User: A phenylalanine on one strand of the target meets two residues of a nanobody's CDR3 at once. The target is an HTH LytTR-type domain-containing protein from Planococcaceae, possibly just one domain of it.

Target sequence: MEQLTASRFLTVRQEEDWKPLRLSAITHVESLHKKTWVYADGEAYSVSHPLKDLERRLPEDFVRIHRSFIVNLLAVERITRDLASNLVMVLVDGSELPVGQSYVAEVKRVLGM

Starting nanobody: QVQLQESGGGLVQAGGSLRLSCAASGSTVSRNNMGWYRQAPGKEREFVAGIASNGIKIYADSVKGRFTISRDNDTVYLQMNSLKPEDTAVYYCAAARGGVSLLEEFIDYWGQGTQVTVSS

Predicted complex (target, then binder):
Amino acid sequence: MEQLTASRFLTVRQEEDWKPLRLSAITHVESLHKKTWVYADGEAYSVSHPLKDLERRLPEDFVRIHRSFIVNLLAVERITRDLASNLVMVLVDGSELPVGQSYVAEVKRVLGM
Amino acid sequence: QVQLQESGGGLVQAGGSLRLSCAASGSTVSRNNMGWYRQAPGKEREFVAGIASNGIKIYADSVKGRFTISRDNDTVYLQMNSLKPEDTAVYYCAAARGGVSLLEEFIDYWGQGTQVTVSS
């Protein structure tokens, strides 16, 4: 059973409201300029949690790949290398997220690379 | 090679509006994540607004609701309404390669900057 806890949400603020985002709709999370941005369904939402906290709260499909990125592995279309041989996650929404050097070993382990 | 050229800066009274433009030359940047940073004297350069190659827009909290970023092919615009003296800064256009983040460390191209001064 574990499986799966169904219908889990990450609630974000949008203007004066709260919006529950289904975890399955999230492609990635980014720390950009002291704000945490959650990308889902073609939109970006800011949240008050730092990546460290989200890393602990999000399910195992969400993997920290960089000091600034958490990726939903289910949203990864392919993994490639850039011109400097860094690993890059290419997501279904067109985003390209490089894997930080200190994260490479864990990313390879999680993905069976 | 890509060159970014800002225009539209200037002096404006508080409450006024300006529209900044950033024209790309040399090659197409329509596939780049593009954005605006600004730097006031004595302060660190800070993110203002970004528009991803897939159309997603993000804004710093200090400008959300007042500034609007948009793109028309190889030109990116920043419409700045309800300007405050705190918006006074040099505004820089920035481009990251492809769909890569607009984090400062991933910016491949910077414009020369355009001064915006908001008088009280």
């Amino acid at each position: 059973m574990e499986q799966l806890t169904a219908s889990r949400f990450l609630t974000v603020r949008q203007e004066e409201d709260w919006k529950p985002l289904r975890l399955s709709a999230i492609t990635h999370v980014e720390s950009l300029h002291k704000k945490t941005w959650v990308y889902a369904d073609g939109e970006a939402y800011s949240v008050s949690h730092p990546l460290k906290d989200l890393e602990r709260r999000l399910p195992e499909d969400f993997v920290r790949i960089h000091r600034s990125f958490i990726v939903n592995l289910l949203a990864v279309e392919r993994i490639t290398r850039d011109l400097a041989s860094n690993l890059v996650m290419v997501l279904v929404d067109g985003s390209e997220l490089p894997v930080g050097q200190s994260y490479v070993a864990e990313v390879k382990r999680v993905l069976g690379m | 090679q890509v060159q970014l050229q800002e225009s539209g800066g200037g002096l404006v009274q508080a409450g006024g509006s300006l529209r900044l433009s950033c024209a790309a030359s040399g090659s197409t940047v329509s596939r780049n994540n593009m954005g605006w940073y600004r730097q006031a004297p004595g302060k660190e350069r800070e993110f203002v607004a970004g528009i991803a190659s897939n159309g997603i827009k993000i804004y710093a909290d200090s400008v959300k609701g007042r500034f609007t970023i948009s793109r028309d092919n190889d030109t990116v615009y920043l419409q700045m309404n309800s300007l405050k003296p705190e918006d006074t800064a040099v505004y820089y256009c920035a481009a990251a390669r492809g769909g890569v983040s607009l984090l400062e460390e991933f910016i491949d191209y910077w414009g020369q900057g355009t001064q915006v001064t908001v008088s009280s």

How do they fit together?

Reply: That residue is the target's Phe69, with each chain numbered sequentially rather than by an antibody scheme. The binder's CDR3 lies over it and reaches target Glu30, Leu32, Arg67, Glu96 and Pro98. CDR2 covers target Trp37, Tyr39 and Gly42 to Ala44, while the framework meets target His33 and Lys35. All structures and binding effects here are computed, not measured.

User: What do G99D and L103K do together?

Reply: In CDR3, Gly99 forms a backbone-to-backbone hydrogen bond with target Glu96, and Leu103 rests on target Leu32. The variant is predicted to bind far worse, and no reliable complex emerges. An acid beside a glutamate and a charge against a leucine are both plausible liabilities.

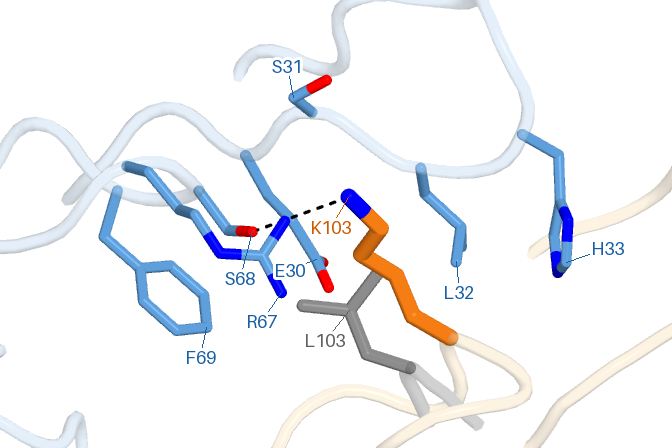
L103K near target Leu32 and Phe69, with the old side chain gray, the new one orange and target residues blue. Here and below, any dashes link polar atoms that lie close in one sampled model; only those that persist from model to model count as bonds in the text.

User: What about G99N with S101R?

Reply: Alongside Gly99's backbone bond, CDR3's Ser101 hydrogen-bonds to target Glu30 and touches target Phe69. Computed binding goes down sharply, leaving the docking uncertain. Arginine could in principle pair with that glutamate, but it may be too long for the space serine occupies.

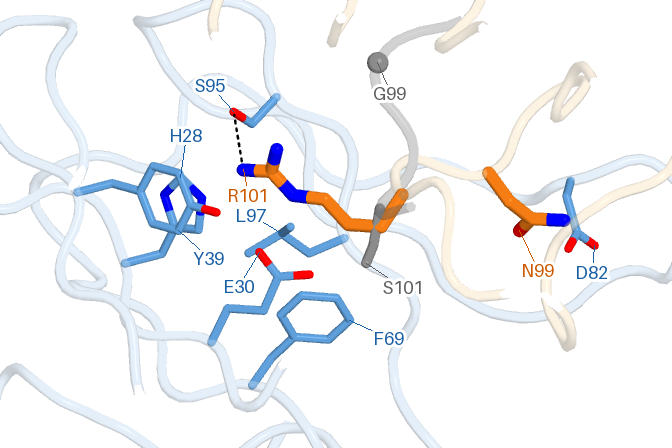
S101R and G99N near target Glu30, Phe69 and Ser95.

User: And I56W with G99H?

Reply: Ile56 in CDR2 lies against target Tyr39, Gly42, Glu43 and Ala44, and Gly99 holds the backbone of target Glu96. The calculation strongly disfavors the pair and finds no dependable arrangement. Either new ring could crowd a close fit.

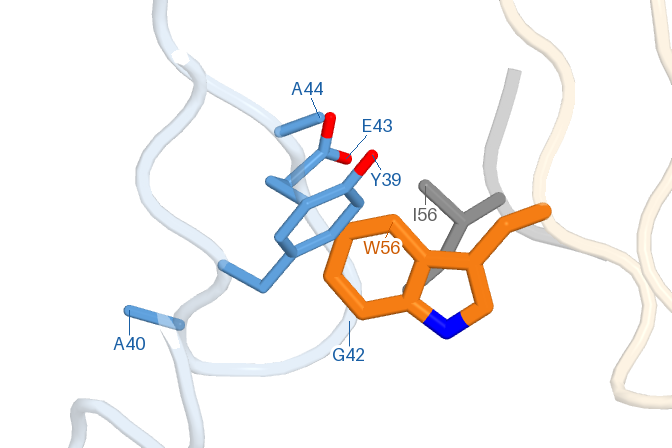
I56W beside target Tyr39, Gly42, Glu43 and Ala44.

User: How does V100F fare?

Reply: Val100 in CDR3 only grazes target Glu96. This variant is predicted to bind better and becomes the best design so far. Phe100 lies across target Val88, Glu96 and Pro98, and Gly99 gains another hydrogen bond to that glutamate. The ring probably covers a largely nonpolar patch that valine is too short to reach.

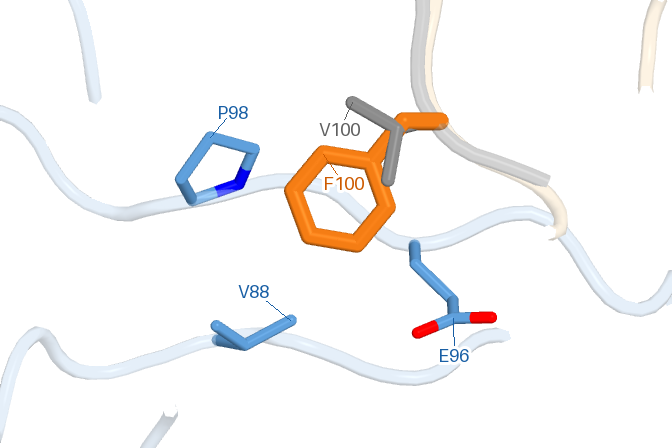
V100F with target Val88, Glu96 and Pro98.

User: Keeping Phe100, what happens with G98F?

Reply: Gly98, also in CDR3, just brushes target Glu96. The predicted effect is strongly negative. Phe98 occupies the Val88, Glu96 and Pro98 patch of the target, while the binder's Phe100 now touches target Tyr39. The binder's Arg97 gains a salt bridge to target Glu96, but contacts are lost from its Tyr37 to target His33, Phe47 to target Leu32, and Ile56 to target Ala44. The two rings seem to compete for one patch, shifting the binder.

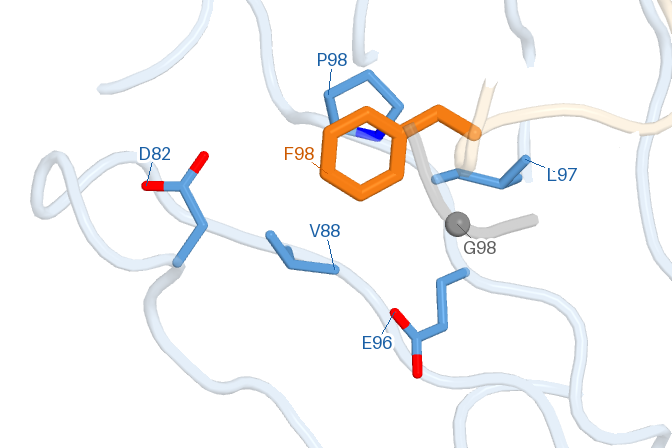
G98F near target Val88, Glu96 and Pro98, with the old binder laid onto the new pose.

User: What does I56F do by itself?

Reply: Ile56 spans target Tyr39 and Gly42 to Ala44. The variant underperforms in silico by a wide margin. Phe56 keeps only the tyrosine contact, and the binder's Phe47 leaves target Leu32. A flat ring apparently fits this turn less well than a compact, branched side chain.

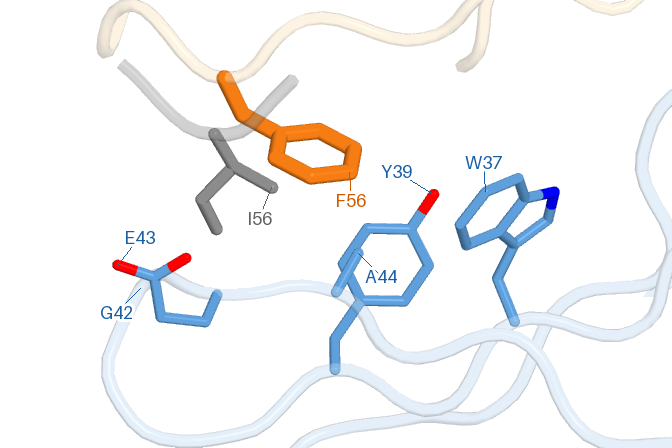
I56F beside target Tyr39, Gly42, Glu43 and Ala44.

User: How about Y59N with S101G?

Reply: Tyr59 in CDR2 skims target Lys35 and Trp37, while Ser101 engages target Glu30 and Phe69. Predicted binding is much worse, with no trustworthy placement of the binder. Glycine lacks serine's hydrogen-bonding hydroxyl and may loosen the loop, though Y59N could contribute too.

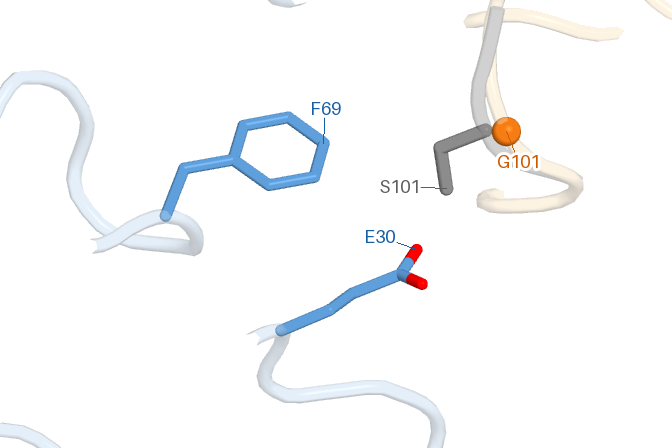
S101G near target Glu30 and Phe69.

User: What comes of F100W with L102M?

Reply: Phe100 covers target Val88, Glu96 and Pro98, and Leu102 in CDR3 lightly touches target Glu30 and Leu32. Computed binding falls steeply. No convincing complex is available to show why, or which change matters.

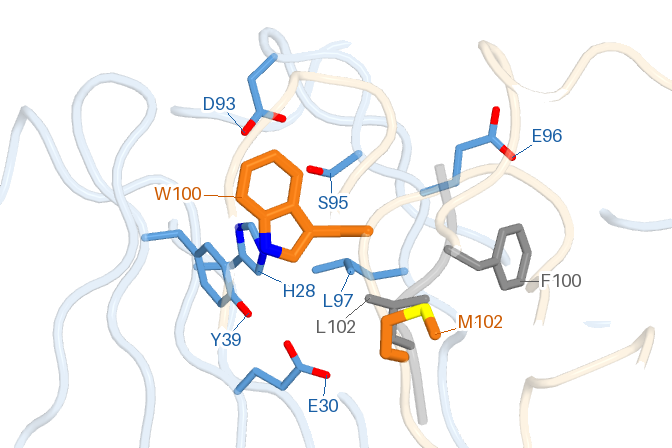
F100W and L102M near target Glu30, Tyr39 and Glu96.

User: And I56N with I58W?

Reply: Ile56 sits on target Tyr39 and Gly42 to Ala44, and its CDR2 neighbor Ile58 on target Trp37. The calculation disfavors this variant. Asn56 hydrogen-bonds to the backbone of target Gly42 and still touches Glu43 and Ala44, while Trp58 spreads over target Leu32, Trp37 and Tyr39, hydrogen-bonding to the tyrosine. However, the binder's Phe47 and Asp61 lose packing on target Leu32 and Lys35, respectively, and its Lys64 approaches the like-charged Lys35. The local gains may come at the framework's expense.

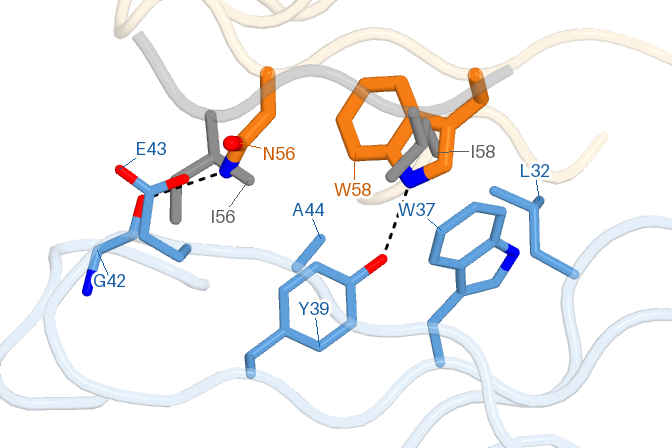
I56N and I58W with target Leu32, Trp37, Tyr39 and Gly42.

User: What about I56L with G99L?

Reply: Ile56 fits against the target turn around Gly42, and Gly99 bonds through its backbone to target Glu96. The predicted effect is heavily negative, and the binder's position is unresolved. Leucine branches differently from isoleucine, and at 99 it adds bulk where the backbones meet, so either could be responsible.

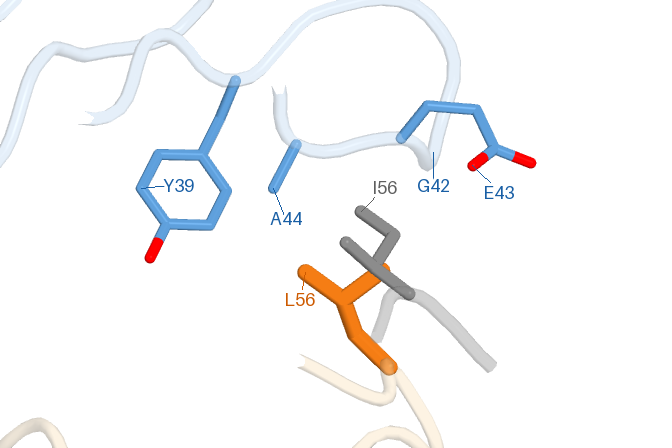
I56L beside target Tyr39, Gly42, Glu43 and Ala44.

User: What do Y59L and L103I do?

Reply: Tyr59 makes glancing contact with target Lys35 and Trp37, and Leu103 now rests on target Leu32 and Phe69. The variant outperforms the best design so far in silico, so both changes carry forward. Leu59 only brushes the tryptophan, and Ile103 keeps both of leucine's partners. Isoleucine may suit that hydrophobic spot better, but the contacts hardly differ and neither change is isolated.

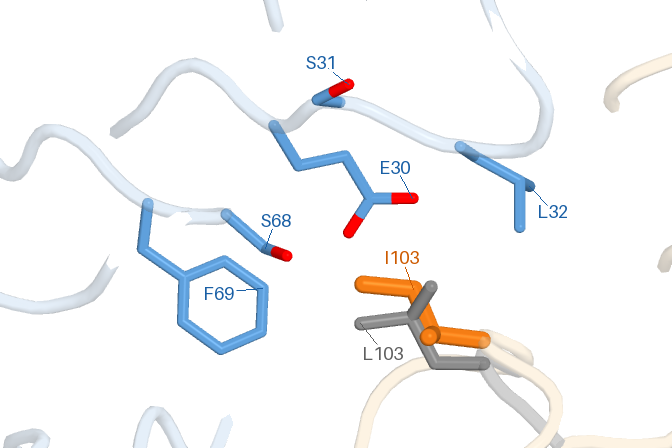
L103I with target Leu32 and Phe69.

User: And A52T with A96T?

Reply: Neither the binder's Ala52 in CDR2 nor its Ala96 in CDR3 touches the target consistently. Computed binding goes up, making this the best design so far. The threonines have no stable target contact either, so the interface does not explain the gain. An effect on loop shape is conceivable.

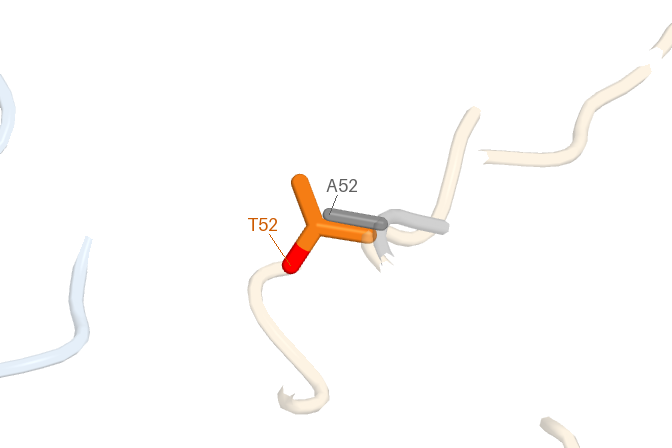
A52T, with no target residue close enough to be drawn.

User: With those threonines kept, how do G98A and S101I fare?

Reply: Gly98 grazes target Glu96, and Ser101 contacts target Glu30 and Phe69. The pair is predicted to bind much worse and yields no credible docking. Isoleucine cannot supply serine's side-chain hydrogen bond, and even alanine might restrict the bend at 98.

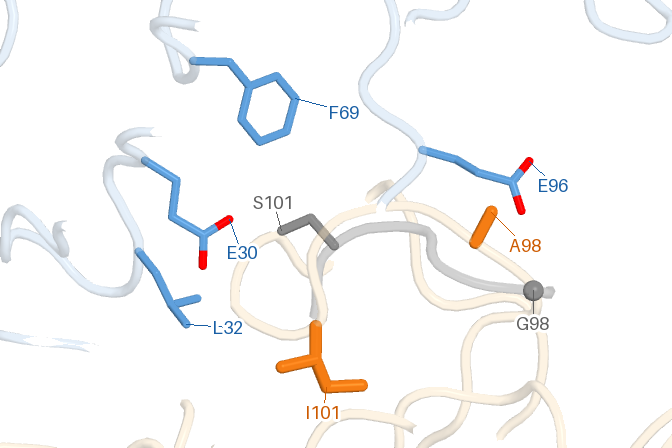
S101I and G98A near target Glu30, Phe69 and Glu96, with the variant laid onto the earlier design's pose.

User: What does F106T do?

Reply: Phe106 in CDR3 lies on target Phe69 and Pro98. The predicted effect is negative. Thr106 retains only the proline contact, although the binder's Glu46 and Glu105 gain hydrogen bonds to target His33 and His66, respectively. These apparently do not make up for the lost ring-to-ring packing.

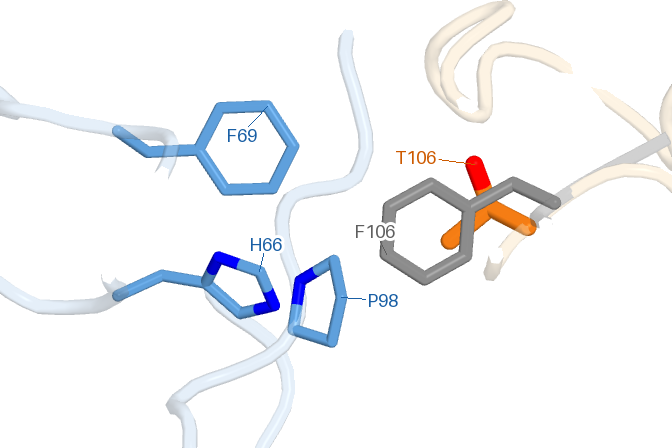
F106T near target His66, Phe69 and Pro98.

User: And I103V?

Reply: Ile103 bridges target Leu32 and Phe69. This variant is strongly disfavored by the calculation. Val103 reaches only the leucine, and a new salt bridge from the binder's Arg31 to target Glu96 does not compensate. Valine is one carbon smaller than leucine or isoleucine, which suggests that reaching the target's phenylalanine matters.

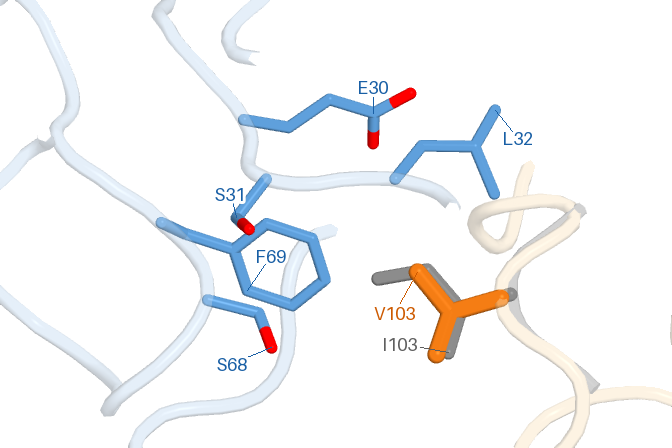
I103V with target Leu32 and Phe69.

User: What about G99D with S101R?

Reply: Gly99 hydrogen-bonds to target Glu96, and Ser101 to target Glu30 while touching Phe69. Computed binding drops a long way, without a reliable complex. As in the earlier variants containing these changes, crowding or repulsion between acids is plausible, but neither change appears alone.

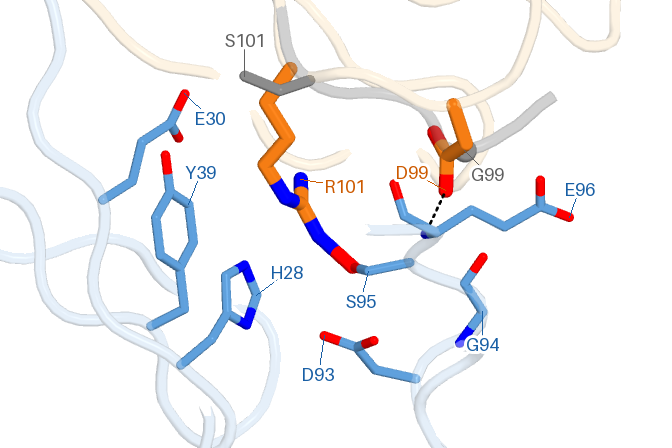
S101R and G99D near target Glu30, Ser95 and Glu96.

User: How does F100W do with I103V?

Reply: Phe100 lies over target Val88, Glu96 and Pro98, and Ile103 over target Leu32 and Phe69. The combination underperforms badly in silico. Trp100 keeps the patch and adds a hydrogen bond to the glutamate, but Val103 again misses the target's phenylalanine. Since I103V alone brings a large predicted loss, tryptophan may not be at fault, though it provides no rescue.

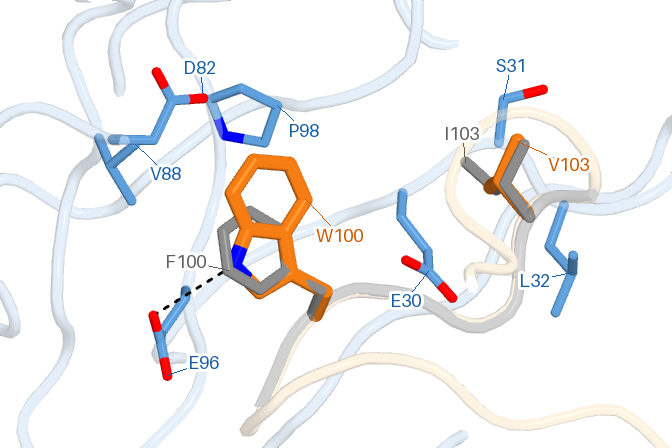
F100W and I103V with target Leu32, Val88, Glu96 and Pro98.

User: Which design comes out best overall?

Reply: The one carrying A52T, Y59L, A96T, V100F and L103I. It is predicted to bind far better than the start, with a confidently modelled interface.

Final sequence: QVQLQESGGGLVQAGGSLRLSCAASGSTVSRNNMGWYRQAPGKEREFVAGITSNGIKILADSVKGRFTISRDNDTVYLQMNSLKPEDTAVYYCAATRGGFSLIEEFIDYWGQGTQVTVSS

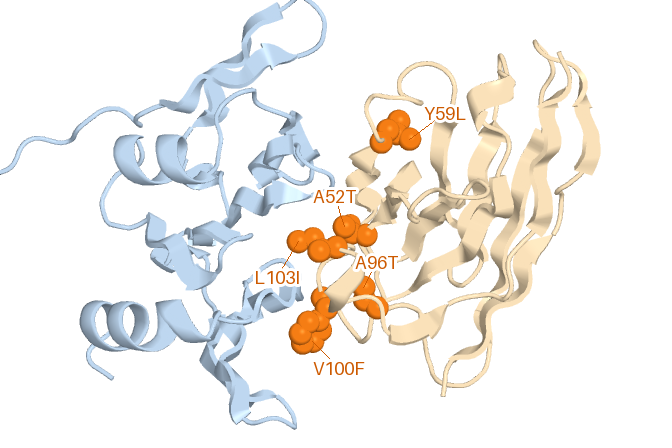
The final complex, with the target pale blue, the binder pale orange and side chains that differ from the start as orange spheres.

User: So what does this target want from a binder?

Reply: The predictions favor well-fitted hydrophobic side chains in CDR3: phenylalanine at 100 over target Val88, Glu96 and Pro98, isoleucine at 103 across target Leu32 and Phe69, and phenylalanine at 106 on target Phe69 and Pro98. Between them, they favor small residues: glycine at 98, Gly99 bonded to the backbone of target Glu96, and Ser101 bonded to target Glu30. The evidence for 99 and 101 comes only from paired changes.

Outside CDR3, the favored design keeps Ile56 on the target's Tyr39 to Ala44 stretch, Ile58 on target Leu32, Trp37 and Tyr39, and Phe47 on target Leu32 and His33. Salt bridges join the binder's Asp61 to target Lys35 and its Glu105 to target Arg67. Leu59, Thr52 and Thr96 belong to favored binder variants, for reasons that remain unclear.

The calculations argue against rings at binder positions 56 and 98, against shortening 103 or 106 so that they miss target Phe69, and against trading existing packing for new hydrogen bonds or salt bridges.